Mutations in a nanobody designed against an Amycolatopsis family I36 peptidase inhibitor

Target, peptidase inhibitor family I36 from Amycolatopsis: MFVMLLGTASLVAAPSTANADASCPYLRLCIWDGFNYNGAKEYLFECKLINIGEFGWSDRTKSFKNNQSPGTVATFFNWDGQKWVYLDRSVAPGFIPVVNFPIRTTDAIQVC

Starting nanobody (VHH), numbered sequentially rather than by an antibody scheme: QVQLVESGGGLVRTGGSLRLSCAASGSTFSIVSTKWYRQAPGLQREWIATIFSDGDTYYASSVEGRFTGSRENEETVYLYLNNLEPEDTAVYYCEVRILGAKRSYWGQGTQVTVSS

Computed backbone of the complex, before any changes:
Amino acid sequence: MFVMLLGTASLVAAPSTANADASCPYLRLCIWDGFNYNGAKEYLFECKLINIGEFGWSDRTKSFKNNQSPGTVATFFNWDGQKWVYLDRSVAPGFIPVVNFPIRTTDAIQVC
Amino acid sequence: QVQLVESGGGLVRTGGSLRLSCAASGSTFSIVSTKWYRQAPGLQREWIATIFSDGDTYYASSVEGRFTGSRENEETVYLYLNNLEPEDTAVYYCEVRILGAKRSYWGQGTQVTVSS
Repeated sequence: MFVMLLGTASLVAAPSTANADASCPYLRLCIWDGFNYNGAKEYLFECKLINIGEFGWSDRTKSFKNNQSPGTVATFFNWDGQKWVYLDRSVAPGFIPVVNFPIRTTDAIQVC
Repeated sequence: QVQLVESGGGLVRTGGSLRLSCAASGSTFSIVSTKWYRQAPGLQREWIATIFSDGDTYYASSVEGRFTGSRENEETVYLYLNNLEPEDTAVYYCEVRILGAKRSYWGQGTQVTVSS
């Protein structure tokens, strides 16, 4: 899909931590561990509850793009040690460069 | 591979203060967040504070203005409990999320008892 390079400057000179791949392919929910689509990225596309802690992403979400088909709802959850606690939801298209506090604690996402 | 030790609980009078400590030890690790919960007998567990590794802190409304969390270093987070009231009596737990780990780590809890 598209790779959105910030400024399209020389990729060799760009700092690796600032080398944000801010693109999010259509029909994906993308999450980043930096604000403004920076840092590490994960792609989610299966329509189910995905425990992102299972691949080390708990408490890491700082920005996201819900680029699923229009109207598709992604729902974010925290595990409080006893139950899943609803945090917030995003109706596609939803591009959030700075998530609110509850979303920073996300442990699982119902992708659609 | 990570061990959590909570400490600092005890008996204190109304209006008093305590400092709770959540210390993580083990091999190489990077902490993403430390959360504090409390649970009184017969009640549901209550989230009270979150301290992220970047220094941002957030509090439940029940403790905001009285409790302050801070990261001392990469291994230790403190929770300062001020102006304590009998309703703050509970077992206090810390939960630590480590970068890349599949599960969070929980301490065994430290008892805080606030007497009239």

All structures are computer models, and the effects on binding are predicted from them, not measured.

1. Lys35→Asn with Asp54→Pro ranks far worse than the starting design, which is the initial parent. In the parent, CDR1 Lys35 forms a salt bridge with target Asp59 and a hydrogen bond to target Asn78, while CDR2 Asp54 pairs with target Lys62 and Arg104. The variant cannot be placed reliably on the target, plausibly because these complementary charges are removed.

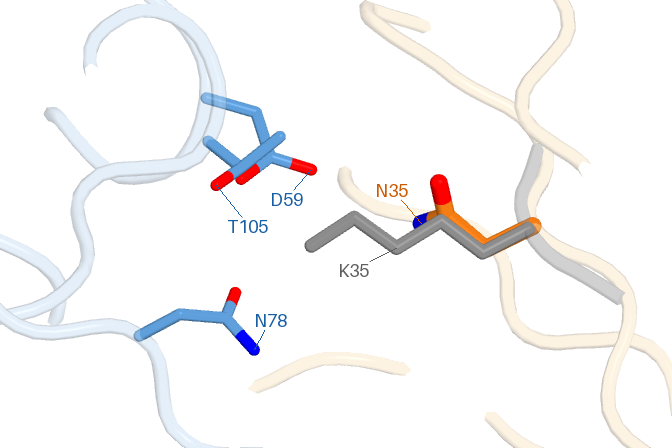
Lys35→Asn is overlaid on the parent's pose near target Asp59, Asn78 and Thr105, with the old side chain gray, the new one orange and target residues blue. The close-ups each come from a single predicted structure, whose polar contacts are dashed; only those that persist from model to model count as bonds in the text.

2. Lys102→Asn is predicted to weaken binding greatly. The parent's CDR3 lysine rests against target Glu54, whereas the variant has no well-defined binding mode. The shorter, neutral asparagine may give up that contact without finding a substitute in this version of the loop.

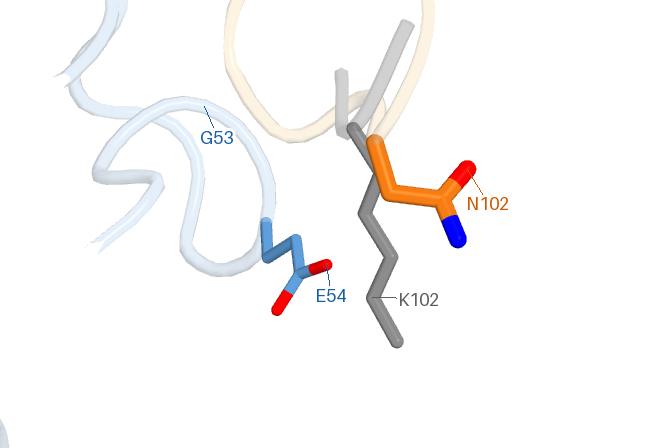
Lys102→Asn is shown beside target Gly53 and Glu54.

3. With Phe52→Trp, Asp54→Ile and Tyr58→Arg, the modelled interface deteriorates sharply. Parent Phe52 and Tyr58 both lie against target Phe101, and Asp54 pairs with target Lys62 and Arg104. No dependable complex emerges. CDR2 loses an acid as its aromatic surface is reshaped, so no single mutation can be blamed.

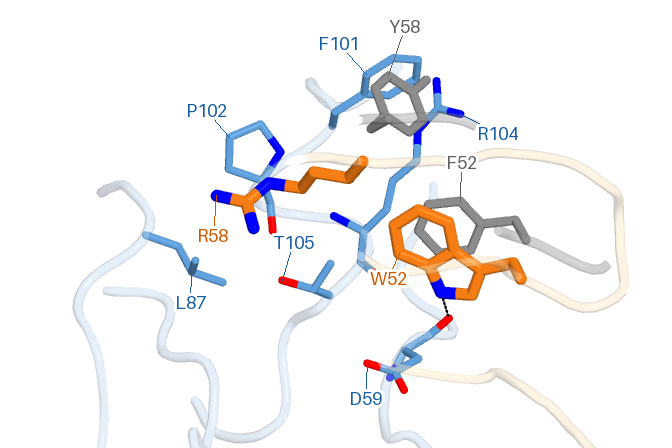
Phe52→Trp and Tyr58→Arg appear with target residues including Phe101, Pro102 and Arg104.

4. Predicted affinity is much lower for the combination of Asp54→Lys, Tyr58→Trp and Ala101→His. Its binding geometry is uncertain, but lysine would bring a positive charge toward target Lys62 and Arg104, suggesting repulsion. Larger rings also replace Tyr58, next to target Phe101, and CDR3 Ala101, which only grazes target Gly53 and Gly56.

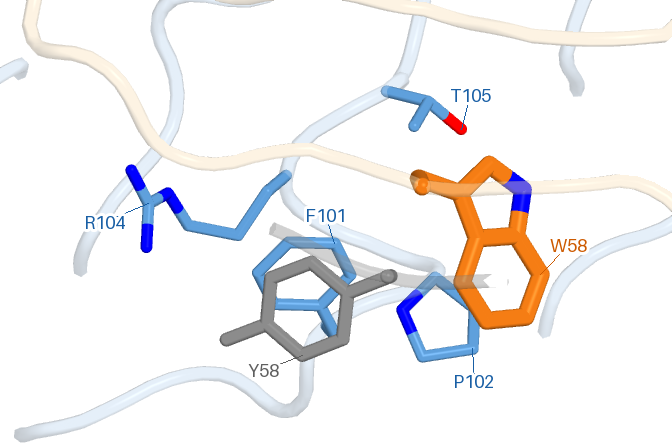
Tyr58→Trp is shown with target Phe101, Pro102, Arg104 and Thr105.

5. The variant carrying Asp56→Glu, Tyr58→Trp and Ala101→Gln ranks far worse. It yields no trustworthy pose, although glutamate keeps the charge with which binder Asp56 engages target Arg104. Tryptophan at 58 is shared with variant 4 and may fit poorly against target Phe101, but it is never tested alone.

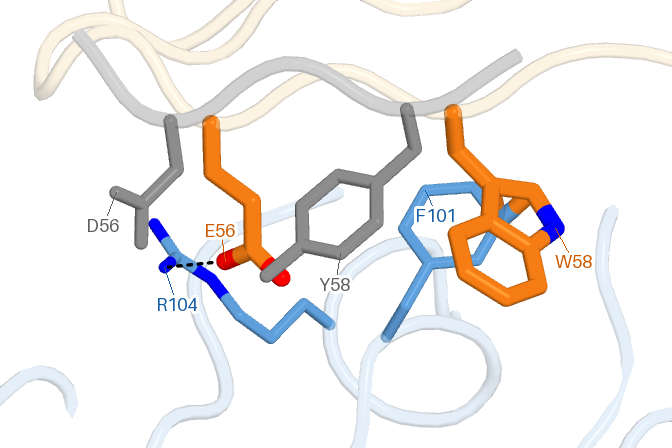
Asp56→Glu and Tyr58→Trp are drawn near target Phe101 and Arg104.

6. Arg97→Lys improves the modelled interface, and this variant becomes the parent. The CDR3 arginine packs against target Ser58 and Asp59, hydrogen-bonds to that serine and forms a salt bridge with target Asp107. Lysine loses the hydrogen bond, keeps the rest and adds a salt bridge to target Asp59. Its compact charged tip probably sits better between the target's carboxylates than arginine's broad guanidinium group.

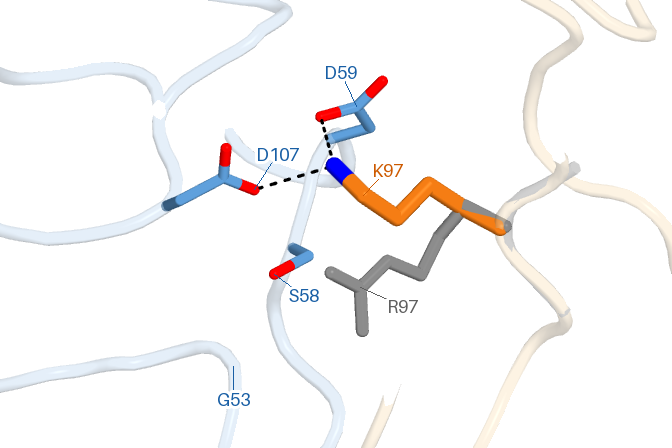
Arg97→Lys is shown among target Gly53, Ser58, Asp59 and Asp107.

7. Arg103→Asn leaves predicted affinity essentially unchanged, and the parent is retained. Neither residue makes a persistent contact with the target from this CDR3 position, which may be why removing the charge matters little here.

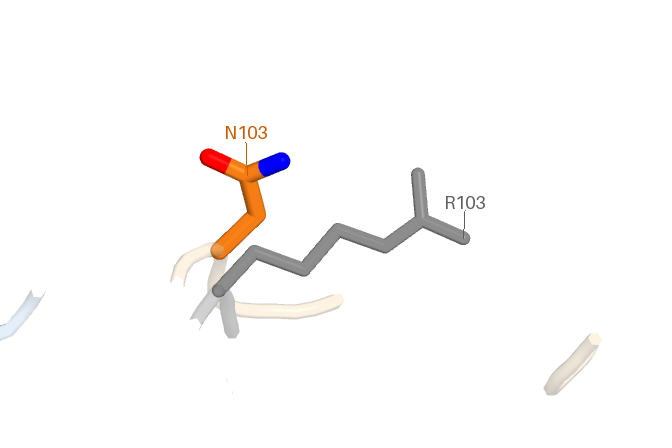
Arg103→Asn is shown with no target residue near enough to draw.

8. Tyr58→Leu causes the modelled interface to deteriorate severely. The parent's tyrosine packs against target Phe101, but with leucine no convincing complex is found. Leucine is hydrophobic yet shorter and branched, so this contact seems to depend on the reach or flat face of a six-membered ring.

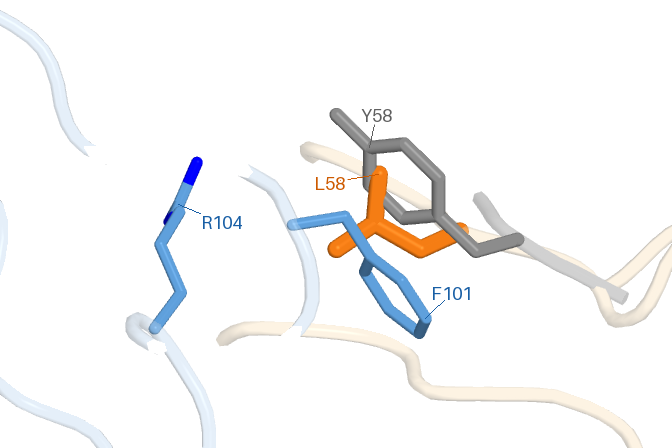
Tyr58→Leu appears beside target Phe101 and Arg104.

9. Together, Val32→Gln and Ala101→Ser are predicted to weaken binding. In CDR1, glutamine preserves valine's packing against target Asp59 and adds a hydrogen bond to that residue's backbone. Serine, like alanine, only brushes target Gly53 and Gly56. These contacts do not explain the decline, and an added hydrogen bond evidently does not ensure a better ranking.

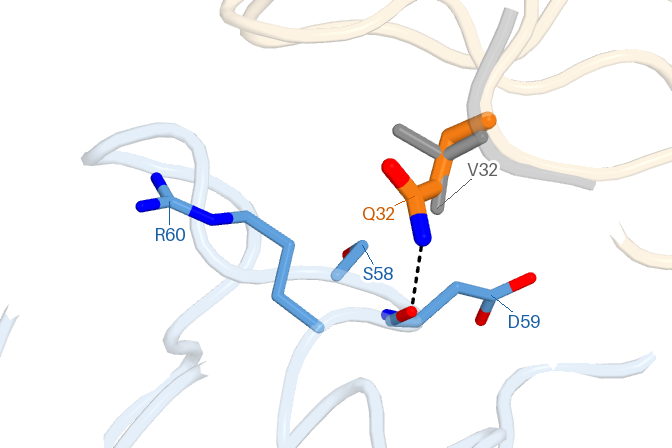
Val32→Gln is drawn with target Ser58, Asp59 and Arg60.

10. Tyr58→Phe with Leu99→Phe ranks about level with the parent and is not carried forward. Binder Phe58 still meets target Phe101, and Phe99 lies against target Arg60 as leucine does. Read alongside variant 8, this suggests that the ring at 58 matters more than its hydroxyl.

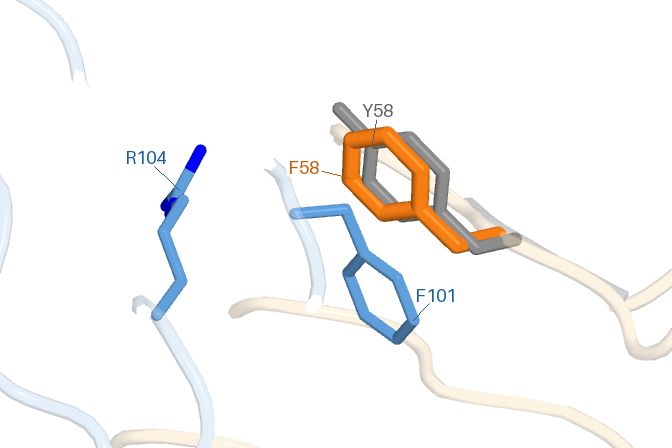
Tyr58→Phe is shown next to target Phe101 and Arg104.

11. Phe52→Tyr gives a far lower predicted affinity. The parent's ring packs against target Phe101 and Arg104, while the variant's placement is unresolved. Since only a hydroxyl is added, the site may lack either the room or a hydrogen-bonding partner for a polar group at the ring's tip.

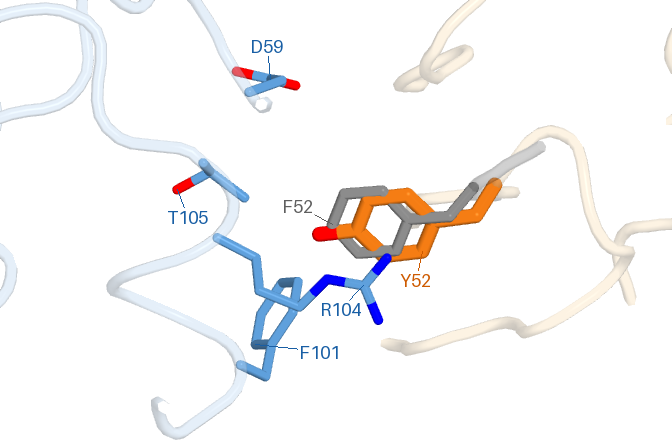
Phe52→Tyr is overlaid on the parent's pose near target Asp59, Phe101, Arg104 and Thr105.

12. The modelled interface deteriorates greatly with Val32→Lys, Gly100→Tyr and Ala101→Leu. Parent Val32 contacts target Asp59, and the small CDR3 residues Gly100 and Ala101 skim the surface around target Gly56. Added bulk or lost glycine flexibility could disturb the fit, but without a reliable structure the cause remains open.

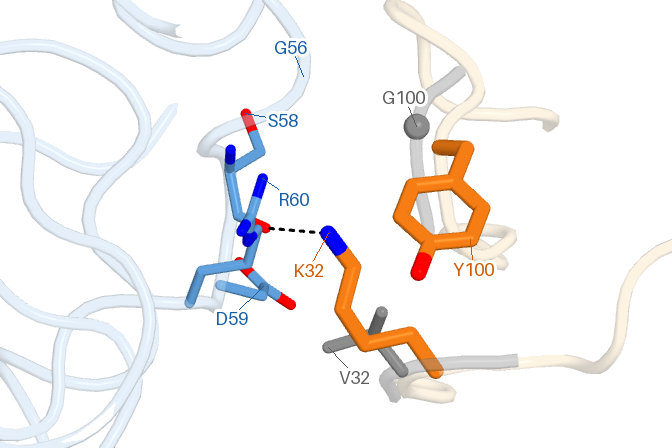
Val32→Lys and Gly100→Tyr appear with target Gly56, Ser58, Asp59 and Arg60.

13. A variant combining Lys35→Arg, Thr50→Ile and Asp54→Asn ranks worse. Arg35 keeps lysine's links to target Asp59 and Asn78, adding a salt bridge to target Asp107 and hydrogen bonds to the backbone of target Trp79 and Thr105. Ile50 meets target Phe101 as threonine does, but Asn54 loses the salt bridge to target Arg104. Elsewhere, binder Tyr37 shifts its hydrogen bond from target Asn78 to the Trp79 backbone, binder Arg45 loses its bond to the backbone of target Asp80, and binder Phe52 leaves target Phe101. These losses apparently outweigh the gains.

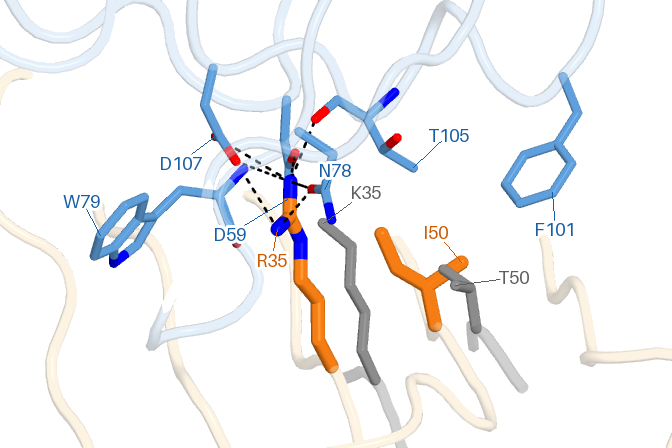
Lys35→Arg and Thr50→Ile are shown with target Asp59, Asn78, Trp79, Phe101, Thr105 and Asp107.

14. Lys35→Tyr is predicted to weaken binding drastically. No credible pose is obtained, and a bulky, neutral ring cannot reproduce lysine's salt bridge with target Asp59. This single mutation supports the inference that position 35 needs a positive charge.

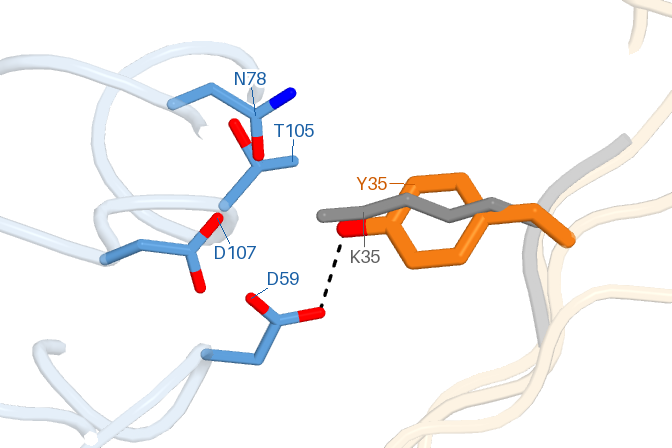
Lys35→Tyr is drawn among target Asp59, Asn78, Thr105 and Asp107.

15. With Asp54→Glu and Gly100→Ala, predicted affinity is higher, and both mutations join Lys97 in the parent. In the outgoing parent, Asp54 pairs only with target Arg104, whereas glutamate also reaches target Lys62, restoring a pairing seen in the starting design. Ala100, like glycine, makes only glancing contact with target Gly56. The longer acid is the likelier explanation, although neither mutation is tested separately.

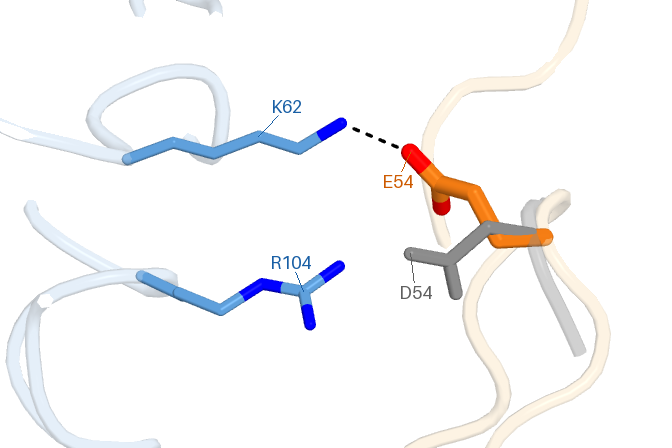
Asp54→Glu is shown with target Lys62 and Arg104.

16. Leu99→Arg, Lys102→Asn and Arg103→Asn together improve the modelled interface, giving a new parent. Arg99 keeps the packing against target Arg60 and gains a salt bridge to target Asp33, at the price of bringing like charges together. Asn102 trades packing against target Glu54 for a main-chain hydrogen bond with the backbone of target Gly53. Whereas Arg103 scarcely reaches target Gly53, Asn103 lies against target Gly53 and Gly56 and hydrogen-bonds to target Ser58. On earlier parents, Lys102→Asn alone ranks far worse and Arg103→Asn is neutral, so their effects appear to depend on the surrounding residues.

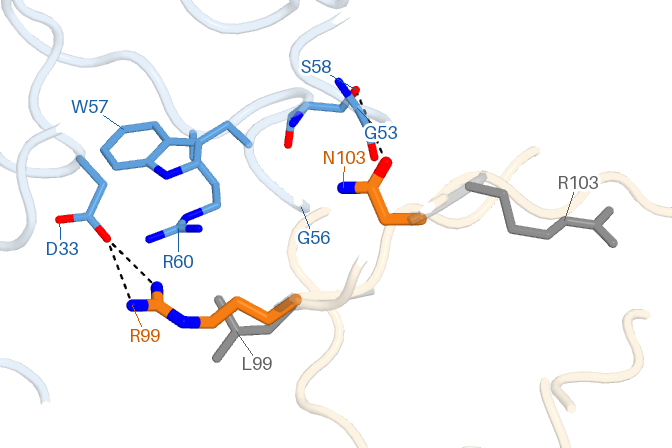
Leu99→Arg and Arg103→Asn appear with target Asp33, Gly53, Gly56, Trp57, Ser58 and Arg60.

17. Ala100→Arg, Asn102→Lys and Ser104→Pro jointly lower predicted affinity. Lys102 returns to target Glu54, giving up the backbone hydrogen bond with target Gly53. Arg100 only grazes target Gly56, and position 104 has no lasting contact before or after. Binder Glu95 also comes close to target Asp59, so repulsion and the lost hydrogen bond may both contribute.

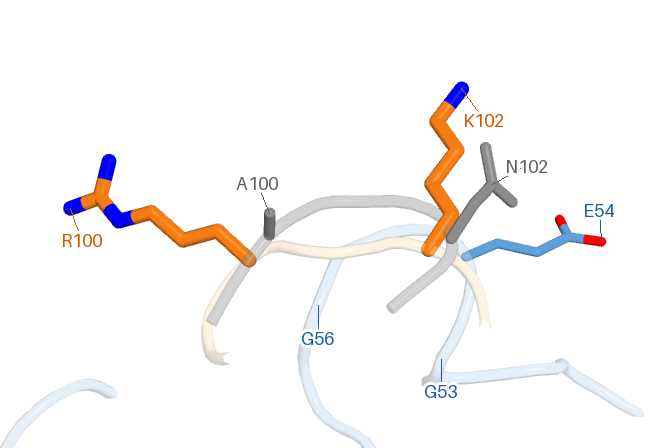
Asn102→Lys and Ala100→Arg are drawn near target Gly53, Glu54 and Gly56.

18. Asn102→Glu ranks far worse than the parent. Asparagine's main chain bonds to target Gly53, whereas the variant cannot be positioned with confidence. Lysine at this position contacts target Glu54, so a glutamate would plausibly be repelled by the same residue.

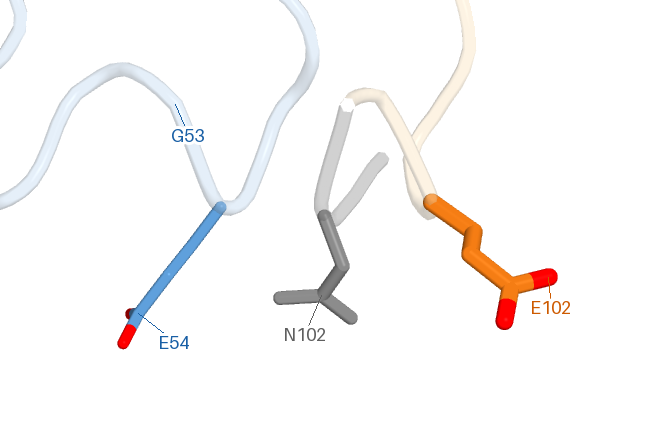
Asn102→Glu is shown beside target Gly53 and Glu54.

The best design is variant 16, which carries Asp54→Glu, Arg97→Lys, Leu99→Arg, Gly100→Ala, Lys102→Asn and Arg103→Asn. It ranks far better than the starting design, and its interface is predicted with confidence.

Final nanobody: QVQLVESGGGLVRTGGSLRLSCAASGSTFSIVSTKWYRQAPGLQREWIATIFSEGDTYYASSVEGRFTGSRENEETVYLYLNNLEPEDTAVYYCEVKIRAANNSYWGQGTQVTVSS

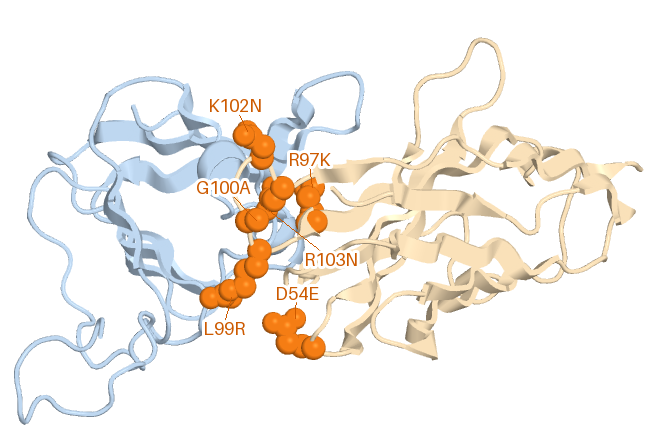
The final complex shows the target in pale blue and the binder in pale orange, with side chains that differ from the start as orange spheres.

The predictions favor a binder that complements the target's separate acidic and basic patches. Lysines at binder positions 35 and 97 suit the acidic patch formed by target Asp59 and Asp107, while binder Glu54 and Asp56 suit the basic patch formed by target Lys62 and Arg104. Target Phe101 is covered by binder Trp47, Thr50, Phe52 and Tyr58, with phenylalanine preferred at 52 and tyrosine or apparently phenylalanine accepted at 58. Binder Val32 and Ser33 also engage target Asp59, and the unmutated framework residues Tyr37, Gln39, Arg45 and Trp106 meet the target segment from Asn78 to Gln82.

In CDR3, the models favor Arg99, Asn102 and Asn103 as a set, reaching target Asp33 and the stretch from Gly53 to Ser58, with small residues at binder positions 100 and 101. The clearest choices to avoid are tyrosine at 35 or 52, leucine at 58, glutamate at 102, and asparagine placed alone at 102 in the starting loop. Removing the acid at 54, placing tryptophan at 58 and adding large side chains at 100 or 101 also look unfavorable, though that evidence comes only from combined mutations.